# Tuning a nanobody against an alphaproteobacterial toxin

The starting design was a nanobody modelled against a toxin from Alphaproteobacteria, or possibly one domain of it. Every structure and binding outcome here came from computer prediction, with nothing measured.

Target sequence: MAEFRLRPEADDDLASIWRWTLDRWSRNQADDYHDTLTAAMALLAEEPHRGQSAADIDEGLMRRTCNAHVIFYRLANHGIDVVRVLHAKMNWATHLKDDE

Starting nanobody: EVQLVESGGGLVQAGGSLRLFCAASGFTLSNYIVAWLRQAPGKRREWVALITTGGQTEYADSVKDRFTISRDNAKNTVSLQMNSLKPEDTAIYFCARLEKHSFALWGQGTQVTVSS

The two are predicted to dock like this:
Amino acid sequence: MAEFRLRPEADDDLASIWRWTLDRWSRNQADDYHDTLTAAMALLAEEPHRGQSAADIDEGLMRRTCNAHVIFYRLANHGIDVVRVLHAKMNWATHLKDDE
Amino acid sequence: EVQLVESGGGLVQAGGSLRLFCAASGFTLSNYIVAWLRQAPGKRREWVALITTGGQTEYADSVKDRFTISRDNAKNTVSLQMNSLKPEDTAIYFCARLEKHSFALWGQGTQVTVSS
């Protein structure tokens, strides 16, 4: 069964996104946005090639936009490893090099 | 015992409509993200639509604007309204629920056949 797994930094990213959304909107909207992001990750685990290559940032890295965020991931035997979840307007290279 | 059961499949002419149902037993379906997926003979499984616990929906490009996923919490079901059906929509359709980090619980599937 294909699954996604979160690296610690990606887990922290999701927690930060949830807290930011809660502060600006509602618990229901924060929960729903978290659900949307995790559903996208589960679908990527089932179909890892739905994303785009991000090899310009790091070899073997993949990405997929989900609403205002980009899911960065790598293929793995179990499905995918989610490396980061970063806002679409961030400078991704700075944040992803620190994780490597 | 927890399970999902799909129904509503059948034979339909191109341009026609069908409504599929995914019924849950042994658990409350509205607590879970639910997806519809399909598999045609000789092809890999592909996702079709999903609905979150909060009611947000997403669709594959190939079915967007023709298919609608919805919940009926009173009946403990999720349904897929399929309009403007094409022969390429012919497949076995499965519903699945998201468990932690994977779609781990699946139904047995229901056959949809679209004739030209």

Residues are numbered sequentially along each chain, without an antibody numbering scheme.

The nanobody lay along a target helix. At the helix's acidic end, CDR2 residues Thr52, Thr53, Gly54 and Gln56 made hydrogen bonds to the target's Asp32, Asp35 and Thr36. Further along, the nanobody's Ile33, Trp47, Leu50 and Phe103 covered a greasy stretch formed by Ala39, Ala42 and Leu43. In CDR3, His101 paired backbone to backbone with the target's Phe4, on a strand near the N-terminus.

Each round made one replacement in the current lead, initially the starting design, and was judged against that lead.

## Round 1: Position 98

Changing leucine 98 to threonine in CDR3 was predicted to be deleterious. The leucine had only grazed the target's Thr38, Ala39 and Ala42, yet without it the model could not place the nanobody reliably. A shorter, more polar side chain may have covered this patch poorly or given the loop less support.

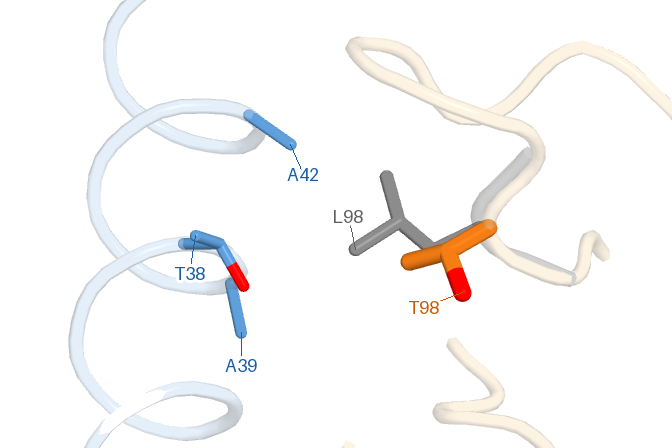
Leucine 98 to threonine near Thr38, Ala39 and Ala42, with the old side chain gray, the new one orange and target residues blue. Throughout, dashed lines are the polar contacts of just the one model drawn; the discussion ignores those that don't recur across predictions.

## Round 2: Position 103

Phenylalanine 103 to tyrosine, also in CDR3, was predicted to be deleterious. The original ring rested against the target's Ala42 and Leu43, while the variant had no dependable binding arrangement. Tyrosine adds just a hydroxyl, which probably found neither room nor a partner on that nonpolar surface.

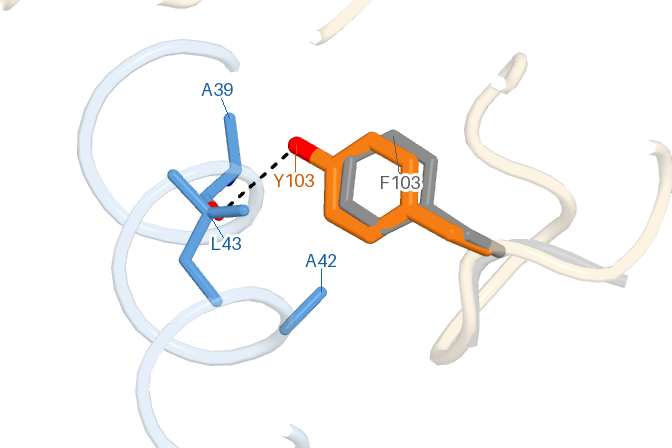
Phenylalanine 103 to tyrosine beside the target's Ala39, Ala42 and Leu43.

## Round 3: Position 100

The prediction for lysine 100 to alanine was deleterious. This CDR3 lysine had merely brushed the target's Phe4, but the variant's placement became uncertain. So faint a contact does not explain the result, although losing a positive charge near an acidic surface might have mattered.

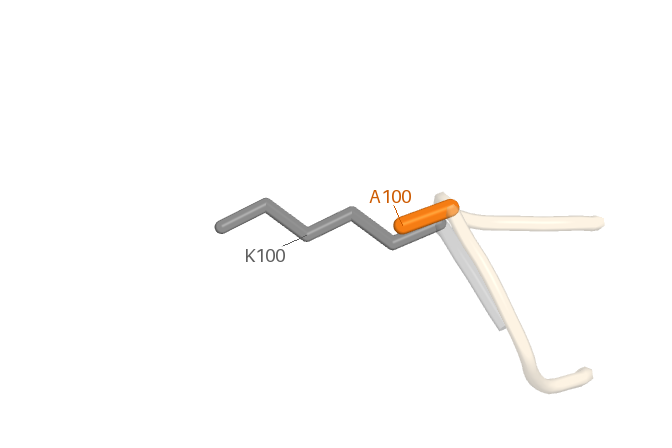
Lysine 100 to alanine, with no target residue close enough to be drawn.

## Round 4: Position 58

Replacing glutamate 58 with leucine in CDR2 was predicted to be beneficial, and the variant became the current lead. A glancing contact with the target's Thr36 gave way to an equally light one with Leu43, and the nanobody's Trp47 lost touch with the target's Arg50. These contacts hardly account for a gain. Possibly an uncharged, greasy residue better suited the border between the acidic and nonpolar parts of the helix.

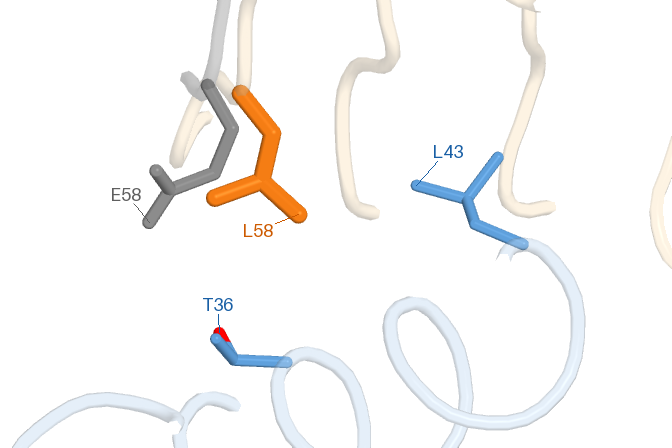
Glutamate 58 to leucine near the target's Thr36 and Leu43.

## Round 5: Position 104

In CDR3, alanine 104 to tryptophan was predicted to be deleterious. Alanine had sat just within reach of the target's Met1, and with tryptophan no trustworthy complex emerged. The large indole may have crowded the target's N-terminus or distorted the loop.

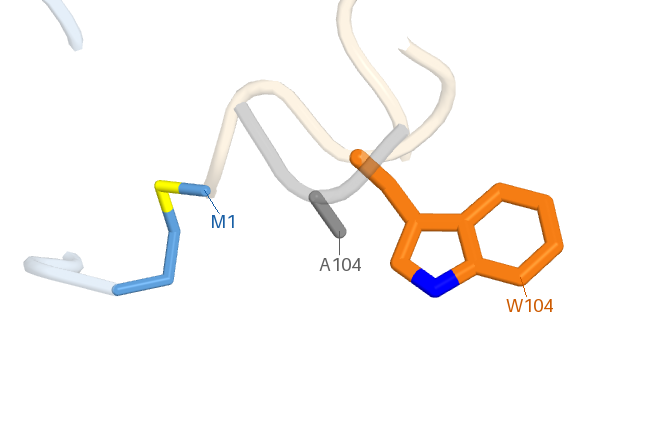
Alanine 104 to tryptophan next to the target's Met1.

## Round 6: Position 53

Threonine 53 to asparagine in CDR2 came out neutral in the prediction, leaving the lead unchanged. Threonine had hydrogen-bonded to the target's Asp35, whereas asparagine only skimmed it. That bond apparently contributed little, perhaps because water could satisfy the same groups.

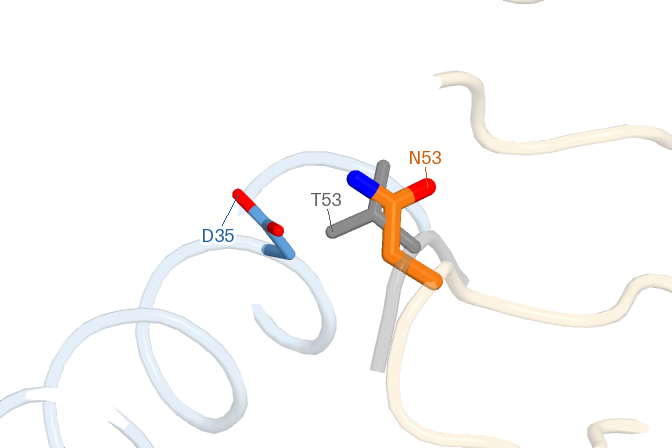
Threonine 53 to asparagine beside the target's Asp35.

## Round 7: Position 53

Changing threonine 53 to arginine was predicted to be beneficial, and it joined Leu58 in the current lead. The hydrogen bond to the target's Asp35 became a salt bridge. Since two uncharged polar residues had performed alike here, the positive charge facing the carboxylate was the likely source of the gain.

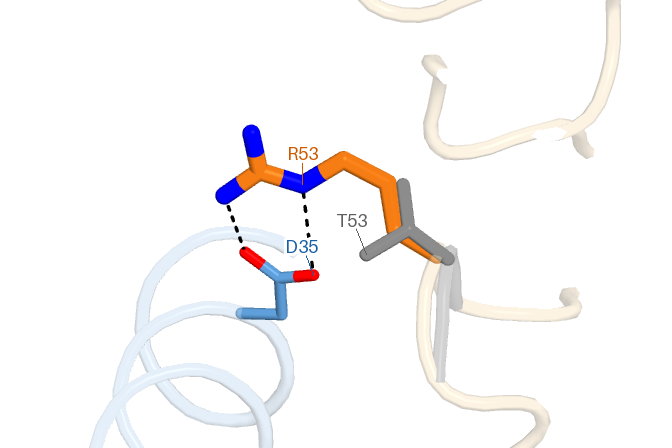
Threonine 53 to arginine beside the target's Asp35.

## Round 8: Position 98

Leucine 98 to tryptophan was predicted to be strongly deleterious. In the current lead, leucine nestled against the target's Ala42, but the tryptophan variant could not be positioned with confidence. Together with the threonine result, this suggested a space suited to a medium-sized hydrophobic side chain.

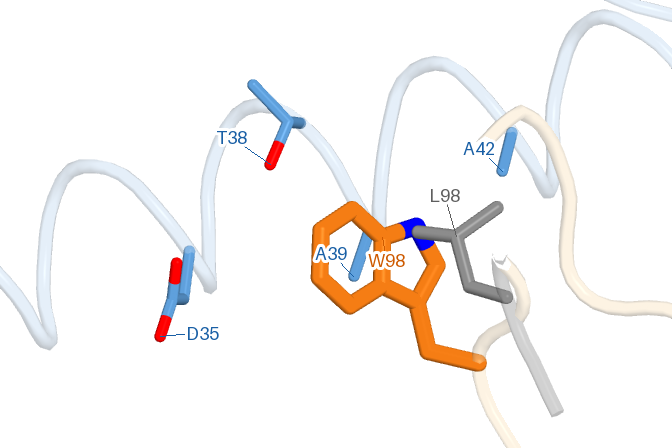
Leucine 98 to tryptophan near the target's Asp35, Thr38, Ala39 and Ala42.

## Round 9: Position 102

A neutral outcome was predicted for serine 102 to asparagine in CDR3, so serine stayed. Asparagine kept the contact with the target's Glu3 but not with Met1, and the neighbouring His101 lost one hydrogen bond to the backbone of the target's Phe4. The site seemed able to accept another modest polar residue despite these losses.

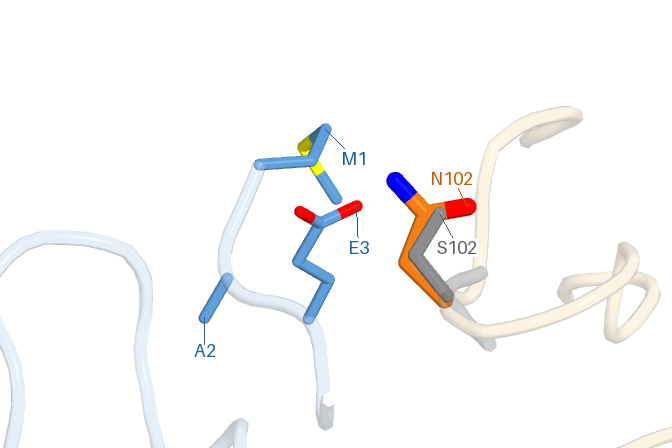
Serine 102 to asparagine by the target's Met1, Ala2 and Glu3.

## Round 10: Position 53

Swapping arginine 53 for lysine was predicted to be neutral, and arginine was retained. Both formed a salt bridge with the target's Asp35, supporting the idea that charge mattered more than the shape of the group carrying it.

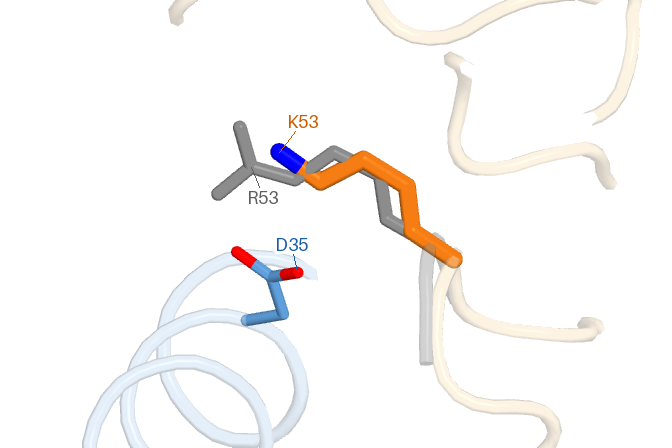
Arginine 53 to lysine beside the target's Asp35.

## Round 11: Position 33

In CDR1, isoleucine 33 to valine was predicted to be neutral and was not carried forward. Valine still met the target's Asp35 but fell short of Ala39. The nanobody's Leu98 shifted from Ala42 to Ala39, Leu58 picked up Thr36, and His101 lost a hydrogen bond to the Phe4 backbone. Neighbours may have compensated for the one missing carbon.

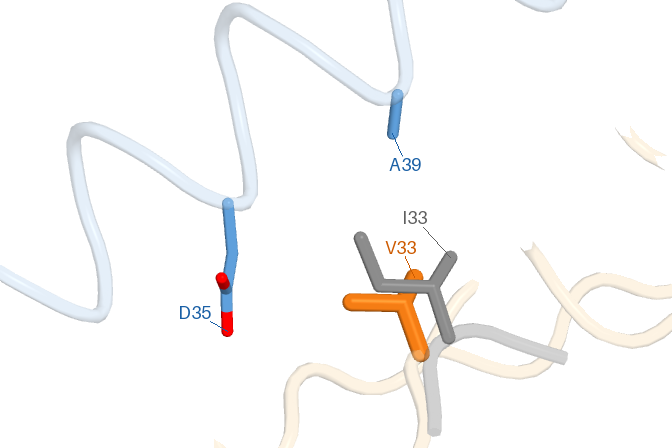
Isoleucine 33 to valine near the target's Asp35 and Ala39.

## Round 12: Position 103

The model predicted phenylalanine 103 to asparagine to be strongly deleterious. With the ring that covered the target's Ala42 and Leu43 gone, it found no convincing way to seat the nanobody. A small amide is a poor match for that surface and, as with tyrosine, added polarity probably hurt.

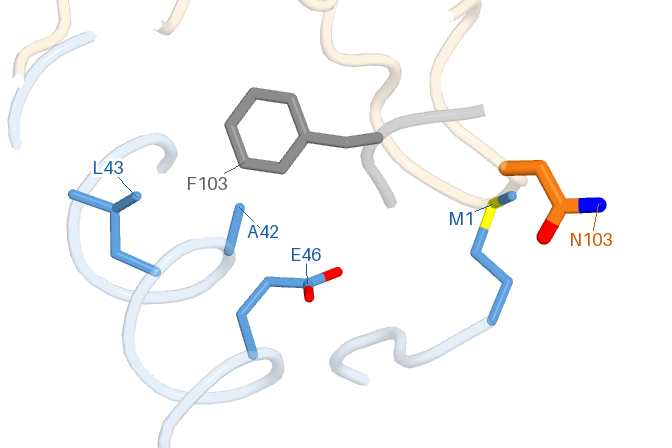
Phenylalanine 103 to asparagine, with the variant laid onto the earlier design's pose near the target's Met1, Ala42, Leu43 and Glu46.

## Round 13: Position 50

Leucine 50 to phenylalanine in CDR2 was predicted to be beneficial and entered the current lead. The ring kept leucine's contacts with the target's Ala39 and Leu43 and extended to Thr36. Elsewhere, the nanobody's Leu98 reached Thr38, and its framework Glu46 gained a backbone hydrogen bond to the target's Glu47 and a salt bridge with Arg50. Alanine leaves a low spot on a helix, and the broader ring plausibly filled it better, settling the surrounding interface.

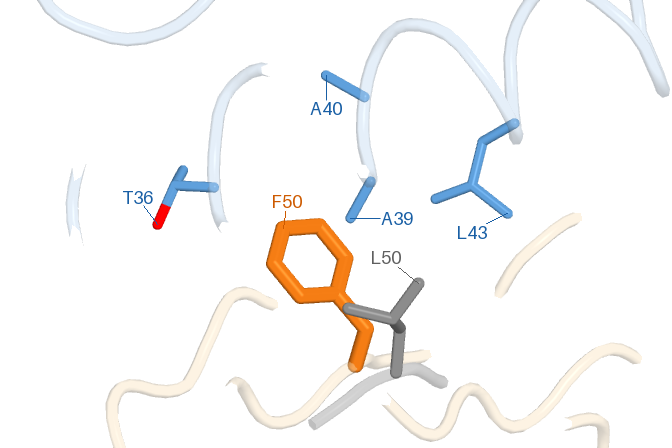
Leucine 50 to phenylalanine against the target's Thr36, Ala39, Ala40 and Leu43.

## Round 14: Position 102

For serine 102 to tryptophan, the predicted effect was strongly deleterious. Tryptophan touched both Met1 and Glu3 of the target, where serine in this lead touched only Glu3. However, the nanobody's Glu46 lost both its links to the target's Glu47 and Arg50. Bulk beyond that of asparagine may have nudged the nanobody out of position, outweighing the local gain.

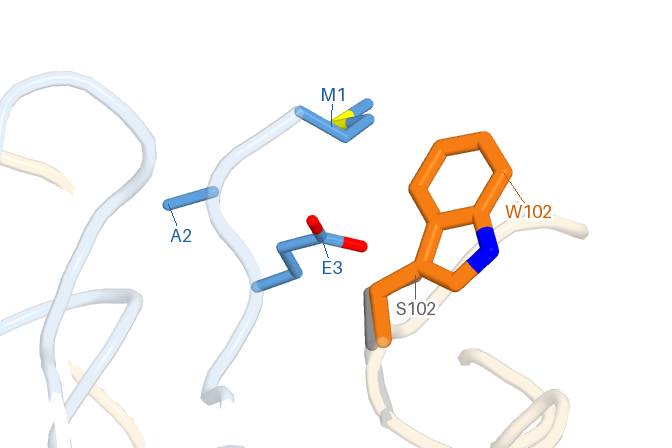
Serine 102 to tryptophan by the target's Met1, Ala2 and Glu3.

## Round 15: Position 52

Trimming threonine 52 to serine in CDR2 was predicted to be strongly deleterious. Contact with the target's Asp35 survived, but the hydrogen bond to Asp32 disappeared, as did the salt bridge from the nanobody's Glu46 to the target's Arg50. Serine also has a hydroxyl, so threonine's methyl probably helped hold that group in a bonding orientation.

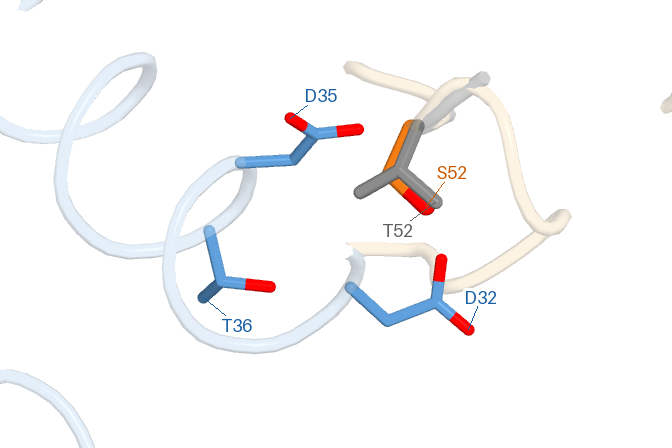
Threonine 52 to serine among the target's Asp32, Asp35 and Thr36.

## Round 16: Position 33

Isoleucine 33 to arginine was predicted to be strongly deleterious. Isoleucine had leaned on the target's Asp35, while the arginine variant gave no reliable binding geometry. A nearby aspartate was not enough to favor a positive charge, presumably because this site was too confined for a long, charged side chain.

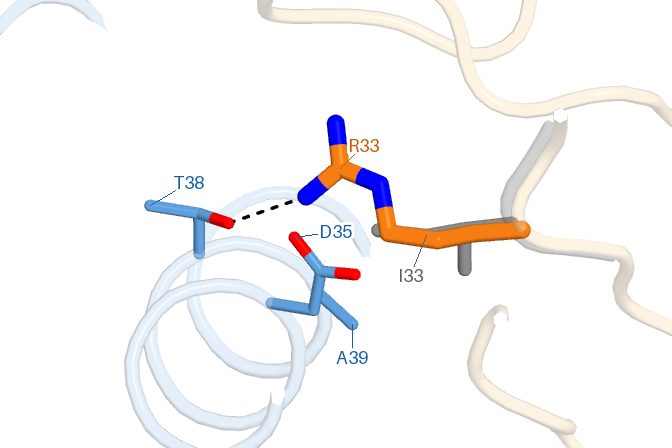
Isoleucine 33 to arginine near the target's Asp35, Thr38 and Ala39.

## Round 17: Position 56

Shortening glutamine 56 to serine in CDR2 was predicted to be beneficial, giving a new current lead. Glutamine had simply lain against the target's Asp32, whereas serine hydrogen-bonded to it. The nanobody's Gly54 gave up its backbone bond to that aspartate, and Ser102 and Ala104 gained contact with the target's Met1. A short hydroxyl side chain may have engaged the carboxylate with less loss of flexibility.

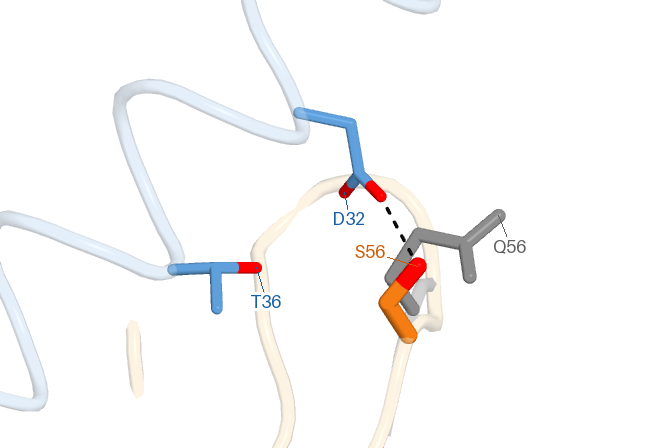
Glutamine 56 to serine near the target's Asp32 and Thr36.

## Round 18: Position 33

Reducing isoleucine 33 to alanine was predicted to be strongly deleterious. Isoleucine had touched the target's Asp35 and Ala39, but alanine held no consistent contact. The nanobody's Arg53 lost a backbone hydrogen bond to Asp35, and Leu98 traded Thr38 for Ala39. Its Glu46 also lost the bond to the target's Glu47, leaving two negative charges close together. Alanine likely opened a gap too large for the adjustments that had accommodated valine.

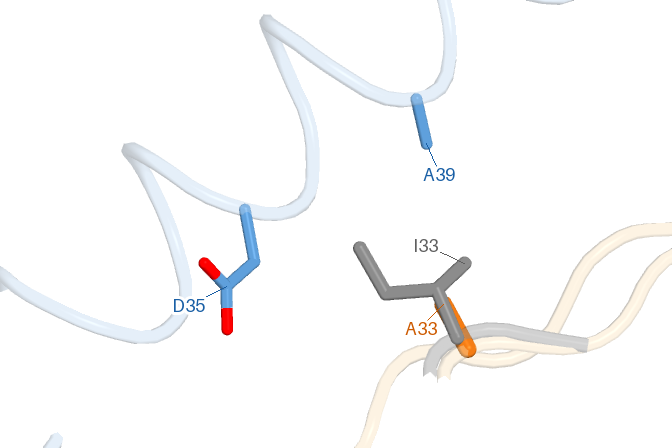
Isoleucine 33 to alanine near the target's Asp35 and Ala39.

## The resulting design

The best design overall was the lead from round 17. It carried glutamate 58 to leucine, threonine 53 to arginine, leucine 50 to phenylalanine and glutamine 56 to serine, all in CDR2. It was predicted to be far better than the start, with a confidently modelled interface.

Final nanobody: EVQLVESGGGLVQAGGSLRLFCAASGFTLSNYIVAWLRQAPGKRREWVAFITRGGSTLYADSVKDRFTISRDNAKNTVSLQMNSLKPEDTAIYFCARLEKHSFALWGQGTQVTVSS

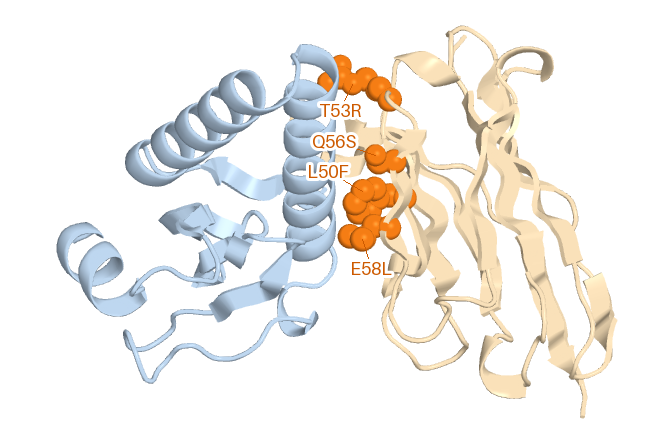
The whole final complex, with the target pale blue, the nanobody pale orange and side chains that differ from the start as orange spheres.

## What this target wants from a binder

At the acidic end of the helix, the predictions favored arginine or lysine at binder position 53, facing the target's Asp35, with Thr52 and Ser56 offering hydroxyls to Asp32. Over the stretch from Thr36 to Leu43, they favored well-fitted hydrophobic residues: phenylalanine at binder positions 50 and 103, leucine at 98, and isoleucine or valine at 33. Leucine was preferred to glutamate at 58.

At the edges, the model paired the binder's His101 with the target's Phe4, and the binder's framework Arg45 and Glu46 with the target's Glu46 and Arg50, respectively. Those binder residues were never replaced, so their importance remained untested.

The predictions argued against tryptophan at binder positions 98, 102 and 104, polar replacements at 33, 98 and 103, alanine at 33 or 100, and serine at 52. Overall, they favored a binder that meets the aspartates with well-placed charge and hydroxyls and covers the greasy helix face without gaps or crowding.